Side-chain changes in a nanobody against an anti-sigma factor antagonist

The target, an anti-sigma factor antagonist from Planctomycetota: MGSLTLTTRTEGNAVILTASGDVDLSGSPLLRQELKKHAGKKIVVDLSAVPYMDSSGLATLVEAMQTSRKGGGQLFLCALGDRVRSIFSIAKLESVFKIVPSVEAALAG

The starting nanobody (VHH), our binder: QVQLQESGGGLVQAGGSLRLSCAASGSTISDNLMTWYRQAPGKQREWVATMTRGGFKLYASSVEGRFTLSRDNAKNTVYLQMNSLKPEDTAVYYCNLMRGVPFYWGQGTQVTVSS

Predicted structure:
Amino acid sequence: MGSLTLTTRTEGNAVILTASGDVDLSGSPLLRQELKKHAGKKIVVDLSAVPYMDSSGLATLVEAMQTSRKGGGQLFLCALGDRVRSIFSIAKLESVFKIVPSVEAALAG
Amino acid sequence: QVQLQESGGGLVQAGGSLRLSCAASGSTISDNLMTWYRQAPGKQREWVATMTRGGFKLYASSVEGRFTLSRDNAKNTVYLQMNSLKPEDTAVYYCNLMRGVPFYWGQGTQVTVSS
């Protein structure tokens, strides 16, 4: 419906965040908070159930990437739908993030 | 209506410094995603650096350690301090503001680094 929910699980040393709903102004604080909890770890964000993302969502992921680059962690994004992928393309940020097709691909990397 | 005006470009010797400015009107820079891009002749526009509303900064690997983002909220202006400039930094530099989904672009400012 639009409200963002997150579930979190651990596989080995990786944390998998599964997002459902919109990653926008109202939802981004929840995502930001969860990403901060796992700073320094391998984080995989499963976006398969995210139909919409805007600049608030992008900003949250940029912040997480900065933390990853400074702290030795890793950030993977996976299973982006077409609409979400488009905002990354328009912003020319596709190559900035490790975008892979699935959680399995992220865990292998 | 959102408008962006870049300034501060010019001709500089390799190793030199420039500070680019992006002054915004019609929207508040601290509420938005602010990005610098650049475009060298014959190449596609590439991402340089992004500042989030929370003040987090991310840089392209080619400029990290040499370029620094900052902002002055009272002047509604974002800055790109460019140090240790190289000939490959030669490009038109564009400021970008993203609010929700719409993107707003400035007209660009030319930076030329001579060897």

The site is mostly helical. The binder's CDR2 lies along the target helix running from Ser55 to Arg69, CDR3 reaches target Tyr52, Ser55 and the hydrophobic patch of Ile87, Ile90 and Ala91, and the framework covers the region around target Lys92, Leu93 and Val96. Residues are numbered sequentially along each chain, not by an antibody scheme.

Every structure and outcome here is a computer prediction, with no laboratory measurement behind it. Each mutant carries one change to the binder and is compared with the baseline, the best design so far.

We begin in CDR3 with p.Met98Asn. The methionine rests against target Ser55, Leu58 and Ile87. This mutant is expected to be a much weaker binder, and it has no reliable docked arrangement. A short, polar amide is probably a poor substitute for a long nonpolar chain among these mostly hydrophobic neighbours.

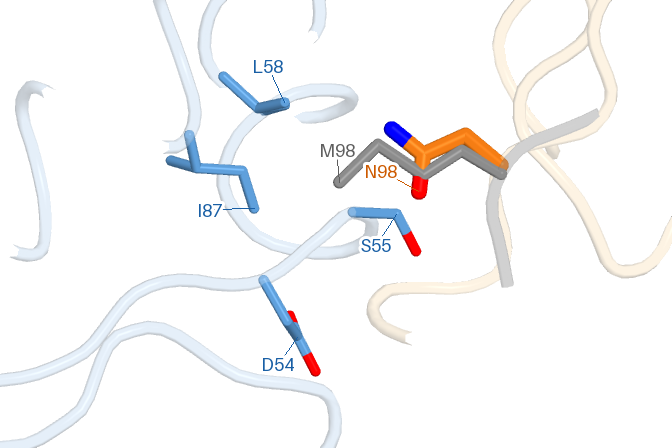
p.Met98Asn overlaid on the baseline pose near target Ser55, Leu58 and Ile87, with the old side chain gray, the new one orange and target residues blue. Throughout, dashed lines are the polar contacts of just the one model drawn; the discussion ignores those that don't recur across predictions.

The change p.Met98Thr replaces the same methionine, with the same three partners. Again a much weaker binder is expected, and the complex cannot be placed with confidence. Threonine branches close to the backbone and likely lacks the reach to fill this space.

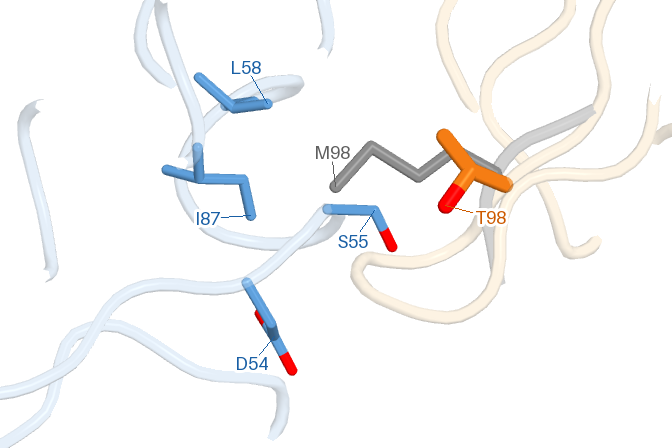
p.Met98Thr overlaid on the baseline pose near target Ser55, Leu58 and Ile87.

In CDR2, p.Lys57Asn alters a residue whose backbone hydrogen-bonds to target Gln66. Predicted binding is about the same, so the baseline stands. Asparagine keeps the bond, as one would anticipate for a contact that does not use the side chain.

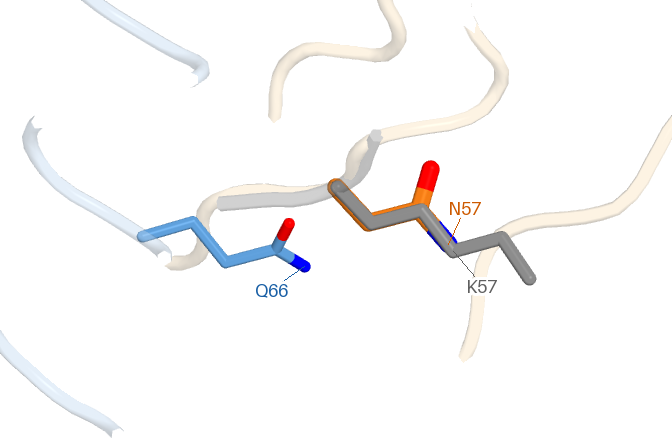
p.Lys57Asn beside target Gln66.

Next, p.Phe103Val removes a CDR3 ring that lies against target Ile90 and Ala91. The mutant is expected to be a stronger binder and becomes the baseline. Valine touches only Ile90, but binder Met98 now reaches target Ala91, Val101 reaches Ile87 and Trp105 reaches Lys92. Meanwhile binder Leu33 loses target Leu58, Tyr37 stops packing on Ala91, and Arg53 loses its hydrogen bond to Ser56. The smaller side chain may let CDR3 settle better against the patch.

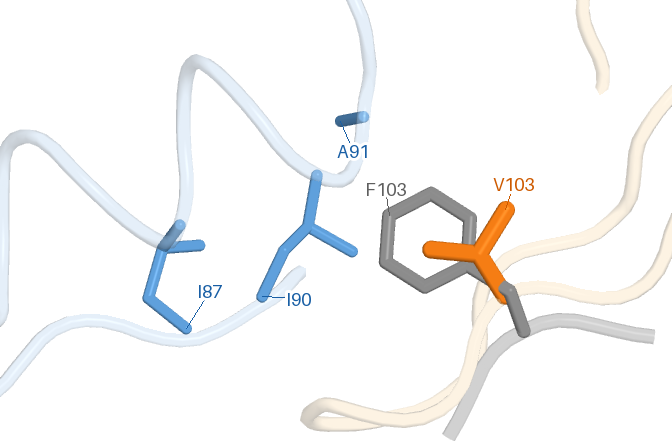
p.Phe103Val among target Ile87, Ile90 and Ala91.

With p.Arg99Ile, the change falls on a CDR3 residue that only grazes target Ser55. The mutant is expected to bind about as well as the baseline and is set aside. Isoleucine is just as peripheral, and although binder Leu33 regains target Leu58, that brings no evident benefit.

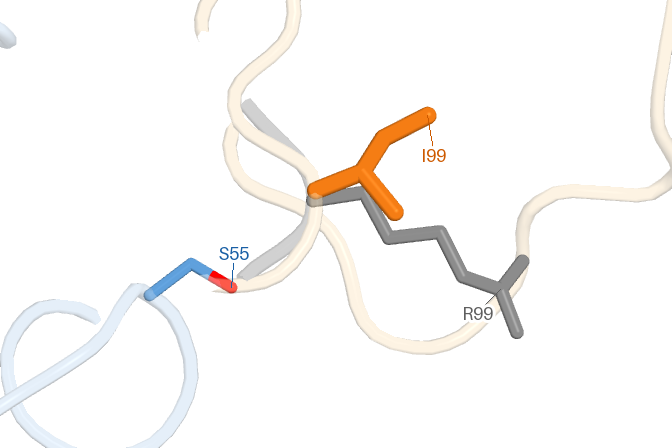
p.Arg99Ile beside target Ser55.

Now p.Met98Thr is tried on the Val103 baseline, where the methionine contacts target Ser55, Leu58 and Ala91. It is expected to be a far weaker binder here too, with no dependable pose. The adjusted loop apparently still needs the longer side chain.

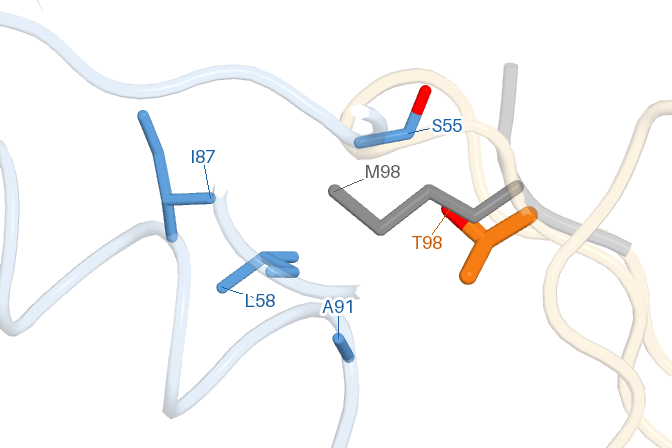
p.Met98Thr near target Ser55, Leu58, Ile87 and Ala91.

The change p.Met98Trp puts a large aromatic group in place of that methionine and its three contacts. A much weaker binder is expected, and no convincing complex emerges. Hydrophobicity alone seems insufficient: a rigid double ring probably cannot fit where a slim, flexible chain does.

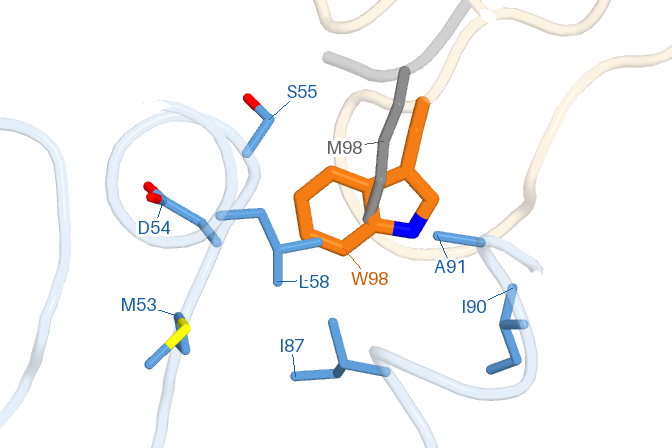
p.Met98Trp near target Ser55, Leu58, Ile87, Ile90 and Ala91.

Back in CDR2, p.Gly54Arg adds a side chain where glycine makes no lasting contact with the target. This mutant is expected to be a much stronger binder and is carried forward. The arginine forms a salt bridge with target Glu63 and packs against both Glu63 and Arg32. Lying near Arg32 brings two positive charges together, but the new ion pair and added contact area appear to outweigh that cost.

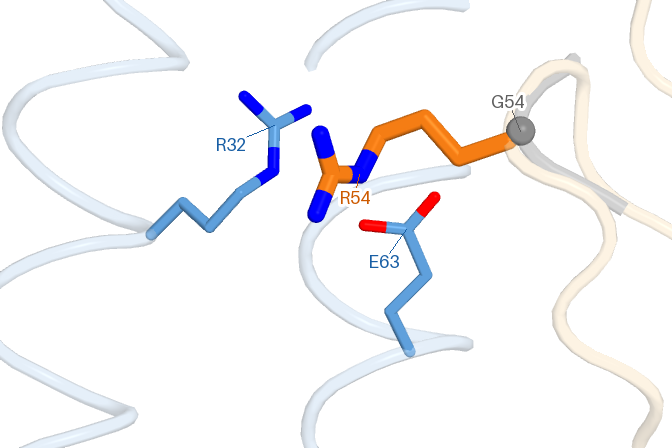
p.Gly54Arg with target Arg32 and Glu63.

In p.Asn96Asp, a CDR3 amide that just brushes target Ala91 becomes a carboxylate of similar size. The result is expected to be a stronger binder, and it takes over as the baseline. Asp96 forms a salt bridge with target Lys92, which likely explains the gain. There are trade-offs: binder Arg45 now sits near that like-charged lysine, Trp105 no longer touches it, and Tyr37 loses its hydrogen bond to the backbone of target Ala91.

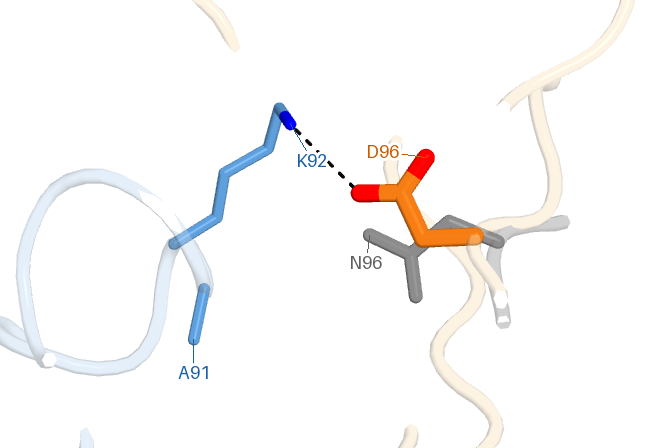
p.Asn96Asp with target Ala91 and Lys92.

The change p.Val103Phe restores the original ring in place of the valine that contacts target Ile90. It is expected to make a much weaker binder. Phenylalanine now finds no stable partner, and binder Pro102 meets Ile90 instead. Binder Tyr37 recovers its bond to Ala91, but Arg45 leaves target Lys92 and Thr50 leaves Val62. The ring's bulk may shift how the whole binder sits.

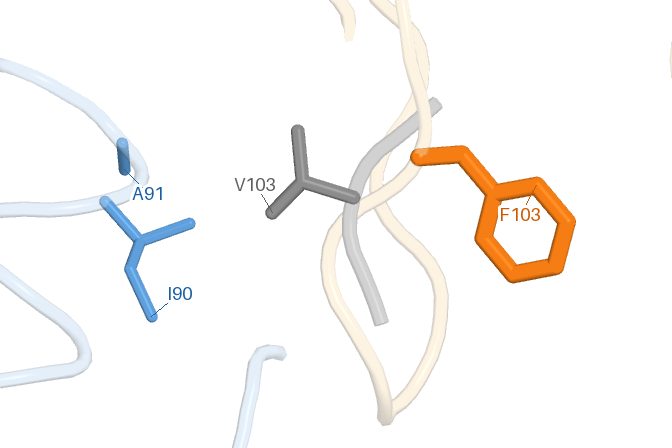
p.Val103Phe near target Ile90 and Ala91.

Another reversion, p.Arg54Gly, removes the arginine that packs on target Arg32 and pairs with Glu63. This is expected to be a far weaker binder, and its position on the target becomes uncertain. Losing the salt bridge and packing plausibly accounts for the drop, though the contacts do not explain why glycine allowed a defined pose in earlier designs and does not here.

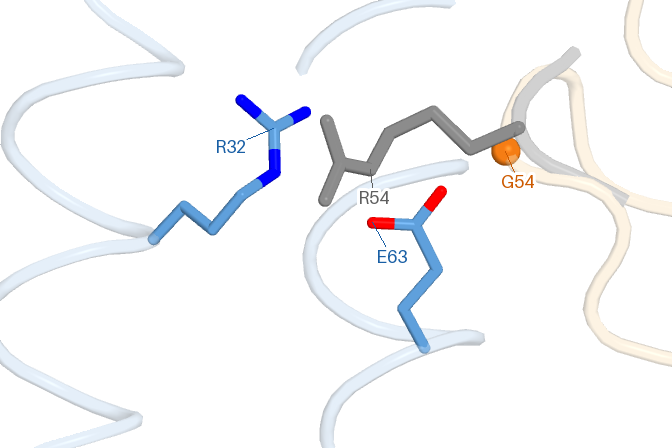
p.Arg54Gly overlaid on the baseline pose near target Arg32 and Glu63.

In CDR3, p.Val101Phe enlarges a residue that sits against target Tyr52 and Ile87. The mutant is expected to be a much weaker binder. The ring contacts Ile90 instead, binder Met98 trades target Leu58 for Ile87, and the salt bridge from binder Asp96 to Lys92 disappears, although Tyr37 regains its bond to Ala91. The extra volume seems to displace the loop.

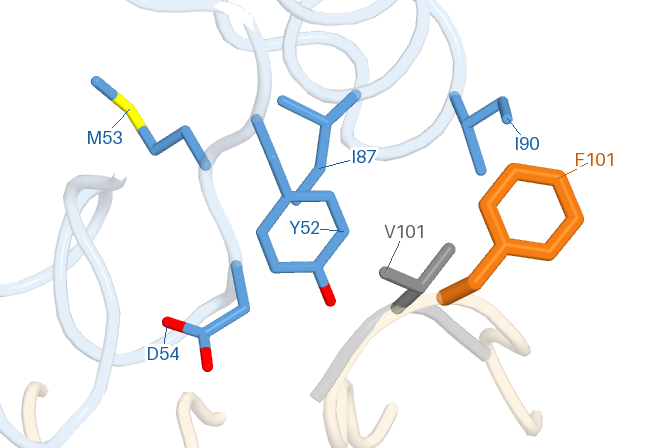
p.Val101Phe near target Tyr52, Ile87 and Ile90.

With p.Val101Leu, the same valine against target Tyr52 and Ile87 grows by one carbon. A much weaker binder is expected once more. Leucine keeps Ile87 but loses Tyr52, and neighbouring binder Gly100 loses its backbone-to-backbone hydrogen bond with target Ser55. Valine's compact shape probably helps hold this turn in place, so even a conservative substitution can be costly.

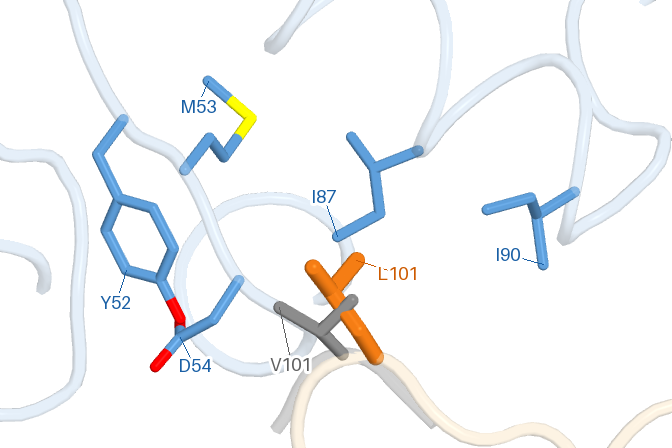
p.Val101Leu near target Tyr52, Ile87 and Ile90.

Turning to CDR1, p.Thr35Gly deletes a side chain in only marginal contact with target Ala91 and Leu93. Expected binding is essentially unchanged, and the baseline is retained. Glycine makes no persistent contact. Binder Tyr37 and Trp105 regain target Ala91 and Lys92, while Leu33 loses Leu58 and Trp47 loses Leu93, shifts that may roughly cancel.

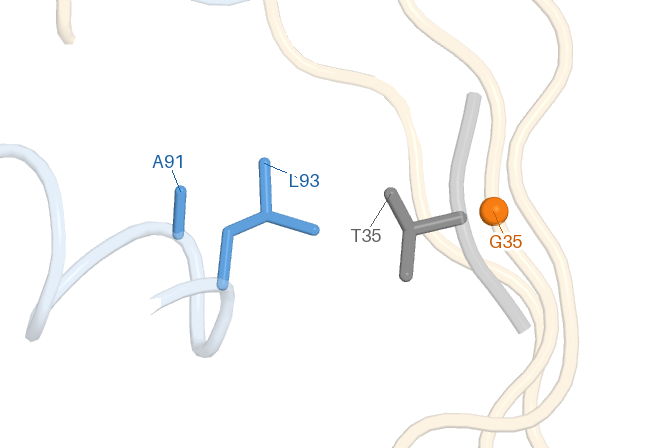
p.Thr35Gly near target Ala91 and Leu93.

The change p.Arg54Glu reverses the charge of the residue that touches target Arg32 and pairs with Glu63. This mutant is expected to be a much weaker binder. Glutamate does form a salt bridge with Arg32, but the pairing with Glu63 is gone, and binder Thr52 also loses its hydrogen bond and packing with Glu63. The new acid may repel Glu63, which suggests that it is the more valuable of the two charged partners.

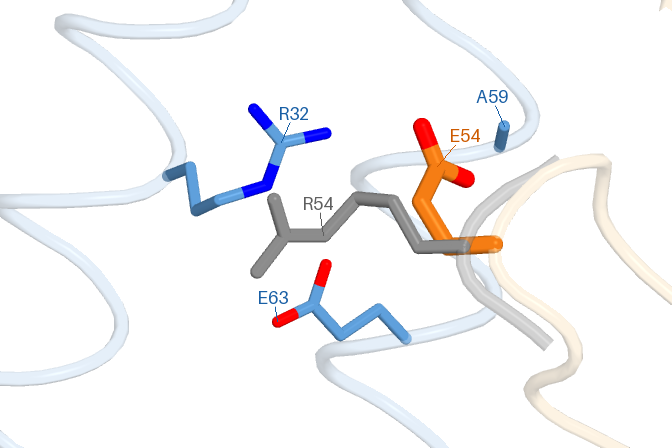
p.Arg54Glu with target Arg32, Ala59 and Glu63.

Nearby in CDR2, p.Thr52Lys replaces a threonine that nestles against target Ala59, Val62 and Glu63 and hydrogen-bonds to Glu63. A far weaker binder is expected, with no trustworthy pose. Although a positive charge might seem to suit Glu63, lysine is probably too long for a position so close to the helix.

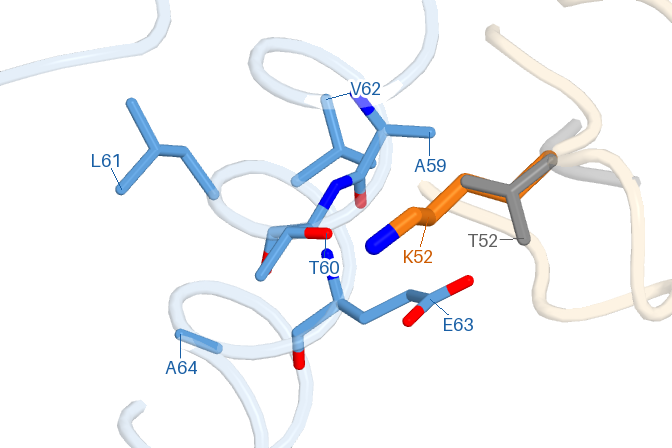
p.Thr52Lys overlaid on the baseline pose near target Ala59, Val62 and Glu63.

The change p.Leu58Arg affects the binder's CDR2 leucine, which lies across target Val62, Met65, Gln66 and Arg69. It is expected to yield a much weaker binder, and the docking is unresolved. Arginine would likely spoil the nonpolar packing while bringing a positive charge close to Arg69.

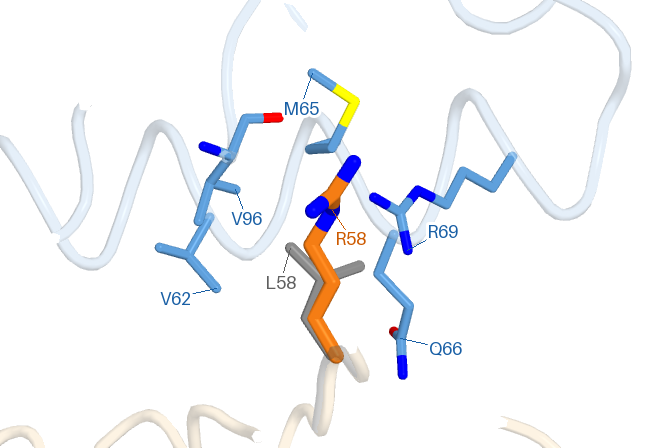
p.Leu58Arg overlaid on the baseline pose near target Val62, Met65, Gln66 and Arg69.

In p.Met98Glu, an acid of similar length replaces the methionine against target Ser55, Leu58 and Ala91. This too is expected to be a much weaker binder, without a well-defined complex. Length alone evidently does not suffice, probably because burying a charge among nonpolar groups is costly.

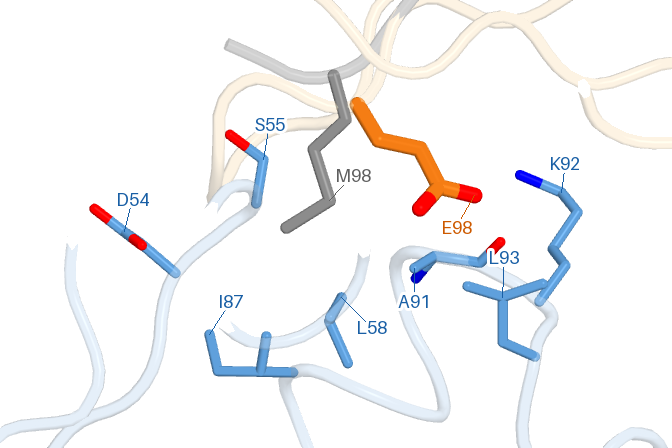
p.Met98Glu overlaid on the baseline pose near target Ser55, Leu58, Ile87 and Ala91.

The change p.Val103Pro puts proline in place of the valine touching target Ile90. The mutant is expected to be a much weaker binder. Proline still contacts Ile90 and binder Tyr37 regains its bond to Ala91, but both Asp96 and Arg45 lose target Lys92. Small size is thus not enough, and proline's constrained backbone may reshape the base of CDR3.

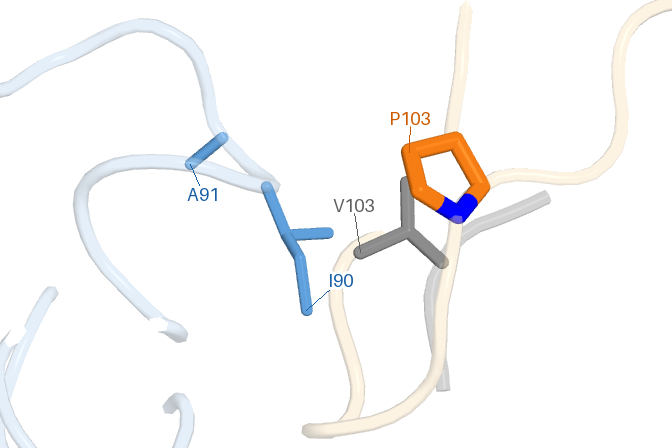
p.Val103Pro near target Ile90 and Ala91.

The best design overall is p.Gly54Arg + p.Asn96Asp + p.Phe103Val. Its interface is modelled with confidence, and it is expected to be a much stronger binder than the starting nanobody.

Its sequence: QVQLQESGGGLVQAGGSLRLSCAASGSTISDNLMTWYRQAPGKQREWVATMTRRGFKLYASSVEGRFTLSRDNAKNTVYLQMNSLKPEDTAVYYCDLMRGVPVYWGQGTQVTVSS

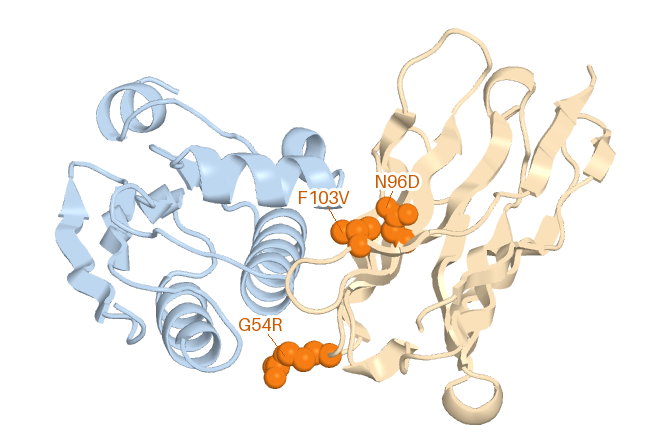
The final complex, with the target pale blue, the binder pale orange and the side chains that differ from the start as orange spheres.

Against this target, the predictions favor closely fitted nonpolar side chains flanked by two salt bridges. In CDR3, they favor slim, flexible Met98 against target Ser55, Leu58 and Ala91, and compact valines at 101 and 103 against target Tyr52, Ile87 and Ile90, with binder Gly100 hydrogen-bonded to Ser55. In CDR2, they favor small, hydrogen-bonding Thr52 beside target Glu63 and hydrophobic Leu58 over target Val62 and Met65. The preferred charges are arginine at binder position 54 for target Glu63 and aspartate at 96 for target Lys92.

Binder positions 35, 57 and 99, which touch lightly or through the backbone, each tolerate the one substitution tried. The predictions argue against polar, charged or bulky replacements at binder position 98, larger side chains at 101, phenylalanine or proline at 103, long basic residues at 52 or 58, and glycine or an acid at 54.